Side-chain changes in a minibinder designed against a TlpA family disulfide reductase

The starting design is a 69-residue helical minibinder that lays its first and third helices against its target, a TlpA family protein disulfide reductase from Betaproteobacteria. All structures and binding outcomes described here are computed by a predictive model, not measured.

Target sequence: MPQAPLTIEPRRAHPSRRRLLAYLSASAVALPGLLQAATPGSSELPELEGTASNGQRIRLDALRGQVVLVFYWSTGCAVCRDTMRELRANLAGWKDQPFTLLGVNMDANLQDFLTYEKLVAQTVPGSPRFVSVSAFGPGFRDTMGRPEQLPGGCLIDKQGRLVERYAGRIPPATWDRIADLL

Starting design: MDERRYEFIDEYRRRARRLAEAGEHVEEAREGLRLLDELQAKVERGEPANEARAAILRYELEHPEAFAR

The predicted pose of the binder on its target:
Amino acid sequence: MPQAPLTIEPRRAHPSRRRLLAYLSASAVALPGLLQAATPGSSELPELEGTASNGQRIRLDALRGQVVLVFYWSTGCAVCRDTMRELRANLAGWKDQPFTLLGVNMDANLQDFLTYEKLVAQTVPGSPRFVSVSAFGPGFRDTMGRPEQLPGGCLIDKQGRLVERYAGRIPPATWDRIADLL
Amino acid sequence: MDERRYEFIDEYRRRARRLAEAGEHVEEAREGLRLLDELQAKVERGEPANEARAAILRYELEHPEAFAR
């Protein structure tokens, strides 16, 4: 259970002095029974969180300010493996941009994921790689949902909004869209 | 019972056939098929197949020029 809500508190949601004053005067709180109804806006942003093969916790909400391409894949999916080779090559051209490629591995046998990640590290040393979390690993949460077929995924803008879903290899238009969002 | 492993085998076999038909990377295609036959045999006998599966995937990763399509 990842504790840290992360979140670097989008501190800025609070800075409005006008809003702050209103809330302070009520809160400590004001109306004790008035539990802050959850803000509706926050529930509209997609959530994705999981554990990478090296144990690192990855959270989509920690990637604000980046355009995120989410890519669902499995080690048994040949089109996925072909696409990943292309993705690794493309990452080299984007390494100085606010862009993150985040994989979601769908192998139900966690060892298949871990073994494949190790194989990539051993055979493609020094090449750019993207990080994947396991859909079957600890702490996985995903409100966007896996695509019906692999590969597929989502494009998330710098504000964390889901702006596109795609299926199959990454469509050329999706790459154009990424460039526009950077 | 393990449908995903049979599906993997079928997909890989189709890829290897396309390589052989193209006449390029014949050595790599032949070795890939040999590794695949080893995996398939273990799956059919109900034996642990993890190492055989990893060997195929490693071979693919080591020979991207042959398996990029």

On helix 3 of the binder, Leu57 and Leu61 cover a largely hydrophobic patch formed by target Tyr116, Leu119, Val120 and Thr123. Binder Arg5 and Arg53 form salt bridges with target Asp112, while binder Glu60 pairs with target Arg81. Along helix 1, Phe8, Glu11 and Arg15 meet target Gly76, Ala78 and Asp82, respectively. Each variant is made from and compared with the best design so far, called the reference, and every change is in the binder.

Arg15→Leu replaces a helix 1 arginine that pairs with target Asp82 and also lies near the positively charged target Arg81 and Arg85. Against the reference, here the starting design, the variant is predicted to bind better, and it becomes the new reference. Leu15 has no stable target contact, but binder Glu11 and Arg14 now pair with target Arg81 and Asp82, and binder Pro64 meets target Arg85. Relief of charge repulsion in this pose may contribute, as may the rearranged salt bridges.

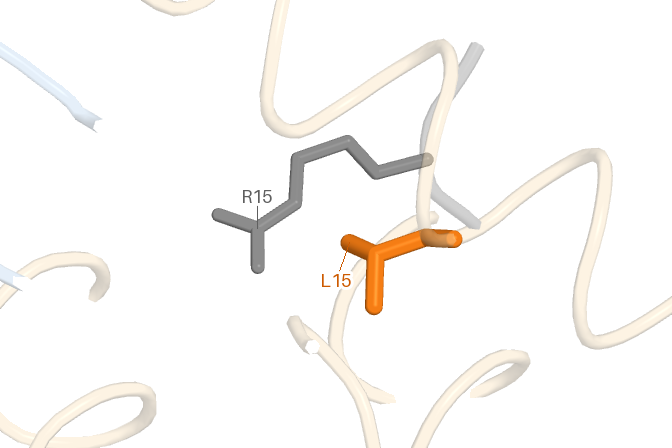
Arg15→Leu with the old binder laid onto the new pose, the old side chain gray and the new one orange; target residues, blue in the close-ups, are too distant to appear here. Here and below, any dashes link polar atoms that lie close in one sampled model; only those that persist from model to model count as bonds in the text.

Ala20→Val enlarges a helix 1 residue that has no consistent contact with the target. Introducing it improves predicted binding, and the change is carried forward. Val20 also stays off the target, but the pose shifts: binder Arg5 pairs with target Asp112 and binder Phe8 rests against target Gly76 and Arg81, while the salt bridges from binder Glu11 and Arg14 disappear. The benefit is probably indirect, arising from how helix 1 is seated.

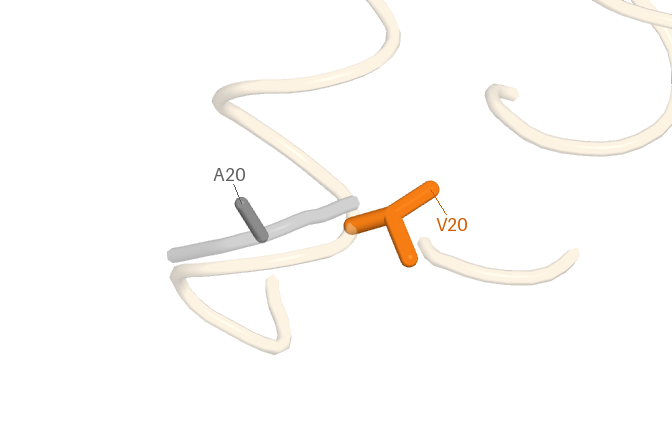
Ala20→Val, with no target residue near enough to be drawn.

Glu44→Asp shortens an acidic side chain on helix 2, outside the interface. In the model, this variant engages the target far less strongly than the reference does, and it is set aside. Asp44 likewise makes no lasting contact, and the only loss seen is between binder Glu62 and target Thr123. The contacts do not explain so large a decline.

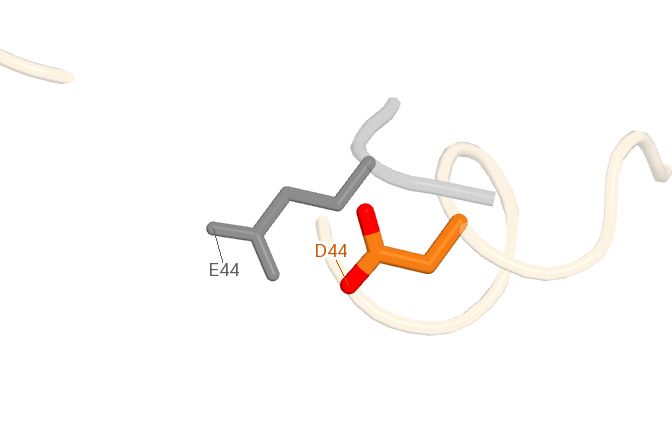
Glu44→Asp, with no target residue in range.

Arg53→Leu replaces a helix 3 arginine that hydrogen-bonds to target Thr75 and lies against target Asp112 in a salt bridge. By the model's reckoning, the variant is a much weaker binder than the reference, which is retained. The binder can no longer be placed reliably on the target. Leucine offers neither a charge nor a side-chain hydrogen-bond donor, so the likely cause is the loss of a polar anchor.

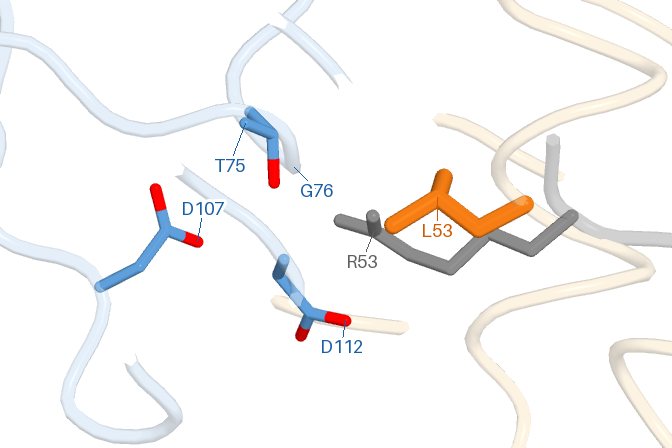
Arg53→Leu beside target Thr75, Gly76, Asp107 and Asp112.

Leu15→Arg + Glu44→Asp + Asn50→Asp alters one residue in each helix, none of them in regular contact with the target. Compared with the reference, the combination is predicted to be better, and all three changes are carried forward. The restored Arg15 pairs with target Asp82, now without its earlier closeness to the target arginines. Binder Phe8 gains a backbone-to-backbone hydrogen bond with target Gly76, and binder Glu11 and Tyr12 settle against target Ala78 and Arg81. Binder Asp44 remains off the interface, while binder Asp50 lies near the like charge of target Asp112. A closer fit of helix 1 may explain the gain, but no single change can be credited. Arg15 and Asp44 each fared worse than the alternative earlier, which suggests that their effects depend on the surrounding sequence.

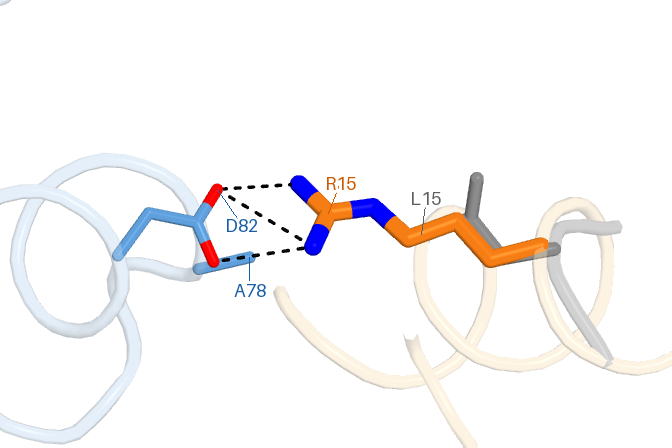
Leu15→Arg beside target Ala78 and Asp82.

Arg5→Glu reverses the charge of a helix 1 residue that forms a salt bridge with target Asp112. Making this change brings a large decline in predicted binding, so the reference stands. Glu5 finds no stable partner and the pose shifts. Binder Arg4 takes over the pairing with target Asp112, but binder Phe8 loses its hydrogen bond to target Gly76 and its contact with target Arg81. An acid is probably repelled by target Asp112, unseating helix 1.

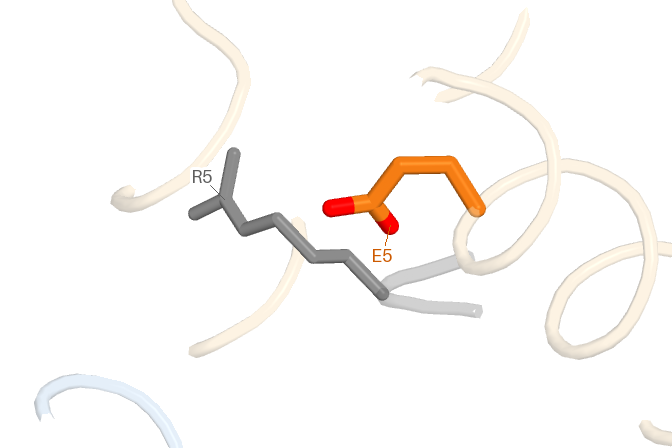
Arg5→Glu with the old binder laid onto the new pose and no target residue close enough to show.

Arg5→Phe + Glu7→Asp + Glu60→Arg affects both contacting helices. In the reference, Arg5 pairs with target Asp112, Glu7 rests against target Gly76, and Glu60 bridges target Arg81 and Arg85. The variant is predicted to engage the target far less strongly and is not kept. No dependable binding arrangement emerges. Removing a partner of target Asp112 and facing the target arginines with another arginine are both plausible causes, but their effects cannot be separated.

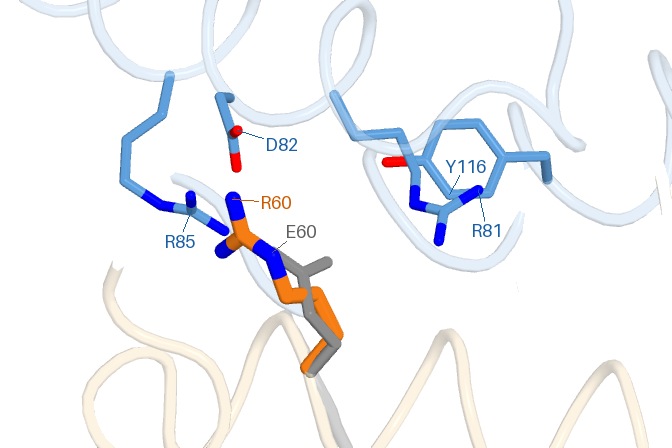
Glu60→Arg with the variant laid onto the earlier design's pose, showing target Arg81, Asp82, Arg85 and Tyr116.

Met1→Ile changes the binder's N-terminal residue, which only grazes target Ala108. The model rates the variant about as good a binder as the reference, and Met1 stays. Ile1 sits more fully against target Ala108, but a small hydrophobic contact at the end of the chain appears to add little.

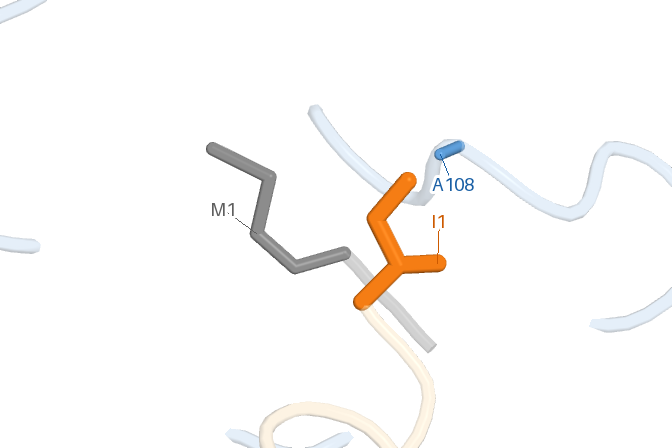
Met1→Ile beside target Ala108.

Glu60→Tyr replaces the helix 3 carboxylate that pairs with target Arg81 and Arg85. Set against the reference, the variant is computed to be far worse and is discarded. The model cannot settle on a position for the binder. An aromatic ring can stack against arginine, but this strongly positive site appears to need the negative charge.

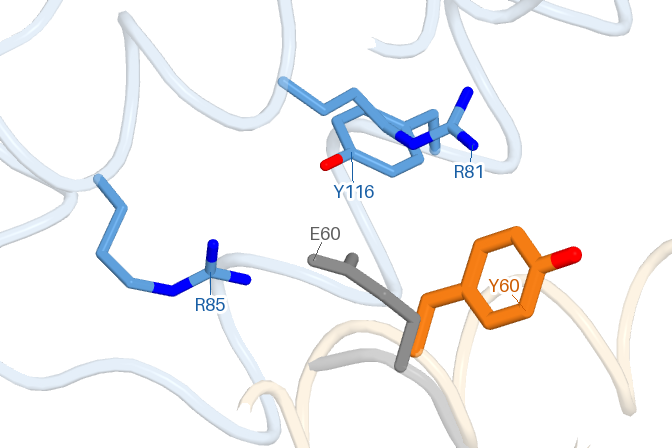
Glu60→Tyr with the variant laid onto the earlier design's pose, showing target Arg81, Arg85 and Tyr116.

Leu61→Phe enlarges the helix 3 residue nestled among target Tyr116, Leu119 and Val120. Introducing it lowers predicted binding, and leucine is retained. Phe61 keeps those partners and also reaches target Thr123, but binder Glu7, Glu62 and Pro64 lose touch with target Gly76, Thr123 and Arg85, respectively. The ring suits the hydrophobic patch chemically, yet its bulk may disturb the fit elsewhere.

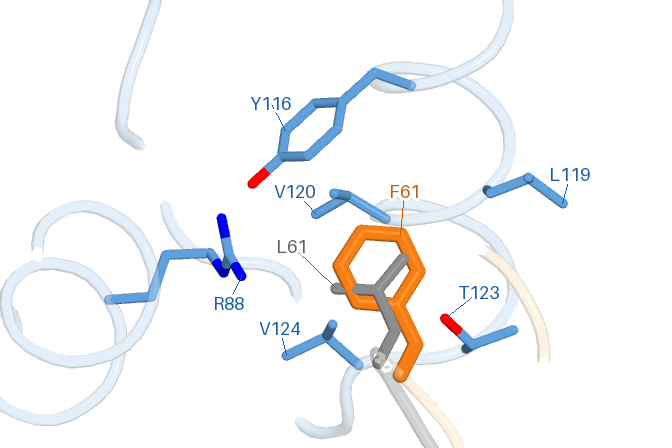
Leu61→Phe among target Arg88, Tyr116, Leu119, Val120, Thr123 and Val124.

Arg5→Lys + Phe8→His + Arg53→Asn replaces the arginines paired with target Asp112, along with the ring that covers target Gly76, Ala78 and Arg81. As modelled, the variant engages the target much less strongly than the reference, and none of its changes is kept. Lys5 preserves the salt bridge and His8 hydrogen-bonds to target Arg81, but the contacts of position 8 with target Gly76 and Ala78 are gone, and Asn53 holds no partner. Losing Arg53 is a likely contributor, given the result with leucine there, although the other changes may share the cost.

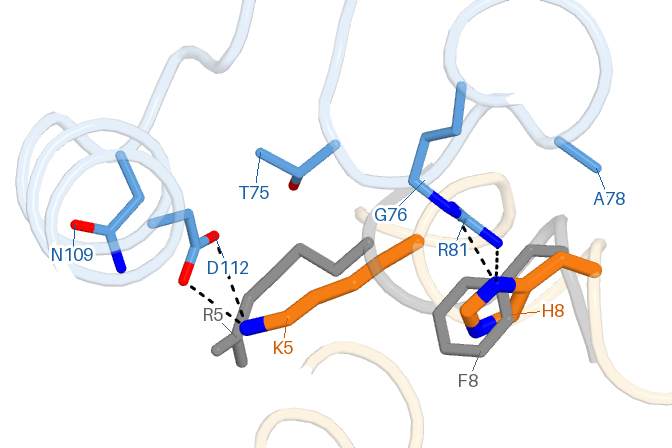
Phe8→His and Arg5→Lys with target Thr75, Gly76, Ala78, Arg81, Asn109 and Asp112.

Arg53→Glu reverses the charge of the helix 3 residue that engages target Thr75 and Asp112. By the model's estimate, this is a far weaker binder than the reference, which remains in place. Glu53 makes no persistent contact, binder Arg5 loses its salt bridge with target Asp112, and binder Phe8 loses its hydrogen bond to target Gly76. Like leucine and asparagine, glutamate lacks arginine's reach and positive charge, which may help hold helix 1 in position as well.

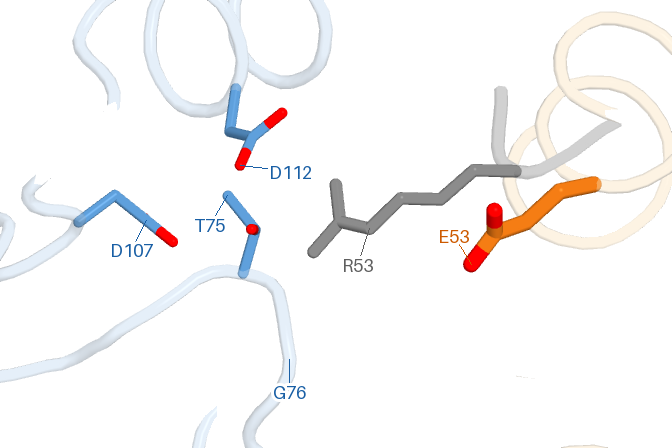
Arg53→Glu beside target Thr75, Gly76, Asp107 and Asp112.

Arg4→Phe removes a positive charge on helix 1 that lies near target Arg146. Relative to the reference, predicted binding is roughly equivalent, and the change is not adopted. Phe4 only brushes target Gly76, while binder Arg69 comes against target Asp82 and near target Arg169. Any repulsion at position 4 therefore seems to cost little.

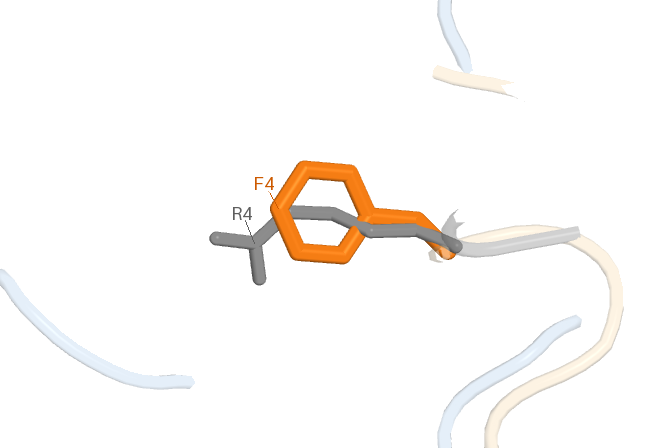
Arg4→Phe, with no target residue close enough to be drawn.

Ala41→Gly removes a methyl group from a helix 2 position with no sustained target contact. The change produces no appreciable shift in predicted binding, and Ala41 is kept. Gly41 also stays clear of the target, while binder Arg69 pairs with target Asp82 and approaches the like-charged target Arg169. Glycine generally destabilizes helices, but it appears to be tolerated here.

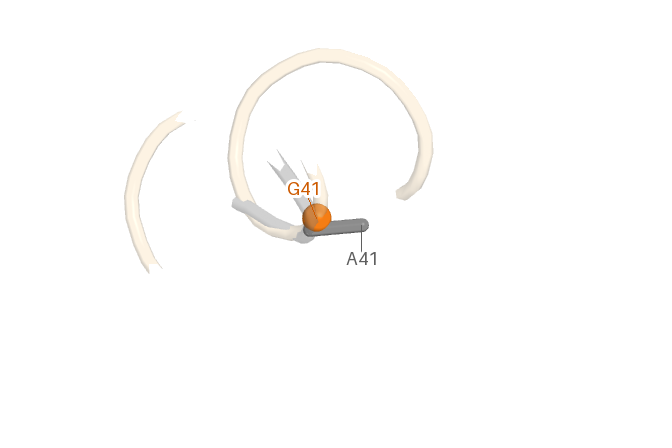
Ala41→Gly, with no target residue within drawing distance.

Arg5→Tyr + Tyr12→Ile + Glu60→Gln removes the charges that pair with target Asp112, Arg81 and Arg85. It also replaces a helix 1 tyrosine that lies against target Ala78 and Arg81 and hydrogen-bonds to the latter. The variant is expected to engage the target far less strongly than the reference and is dropped. Its placement on the target is uncertain. Glutamine keeps the shape of glutamate without the charge, so the result fits a need for salt bridges, though it isolates none of the changes.

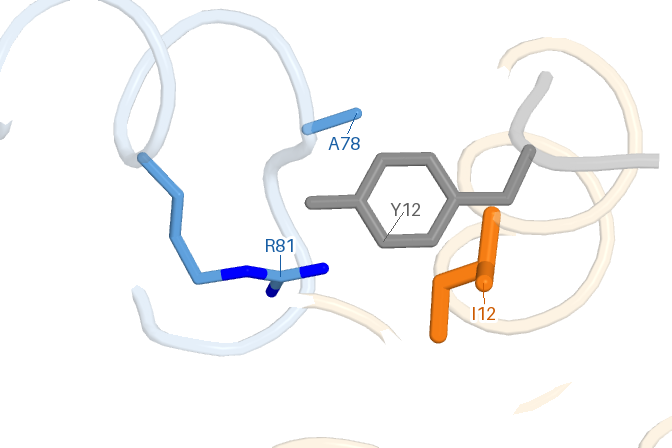
Tyr12→Ile with the variant laid onto the earlier design's pose, showing target Ala78 and Arg81.

The best design overall is the one produced by Leu15→Arg + Glu44→Asp + Asn50→Asp. Because position 15 returns to arginine, it differs from the start by Ala20→Val + Glu44→Asp + Asn50→Asp. It is predicted to bind far better than the starting design, and its interface is modelled with confidence.

Final design: MDERRYEFIDEYRRRARRLVEAGEHVEEAREGLRLLDELQAKVDRGEPADEARAAILRYELEHPEAFAR

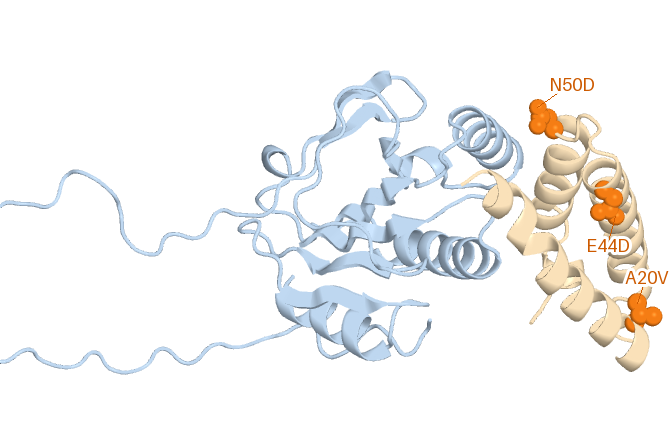
The whole final complex, with the target pale blue, the binder pale orange and the side chains that differ from the start as orange spheres.

For this target, the predictions favor complementary charges flanking a hydrophobic contact. The binder does best with arginine at position 53, facing target Thr75 and Asp112, a positive side chain at position 5, also facing Asp112, and glutamate at position 60, facing target Arg81 and Arg85. Leucine at binder position 61 is preferred to phenylalanine over target Tyr116, Leu119 and Val120. In the favored pose, aromatic binder residues 8 and 12 cover target Ala78 and Arg81, the backbone of residue 8 bonds to target Gly76, and binder Arg15 pairs with target Asp82, although the aromatic residues are never changed alone and the preference at position 15 depends on context. Binder positions 1, 4 and 41 tolerate the changes tried, whereas positions 20 and 44 can matter without touching the target. The predictions argue against neutralizing or reversing the charges at binder positions 53 and 60, placing an acid at position 5, or adding bulk at position 61.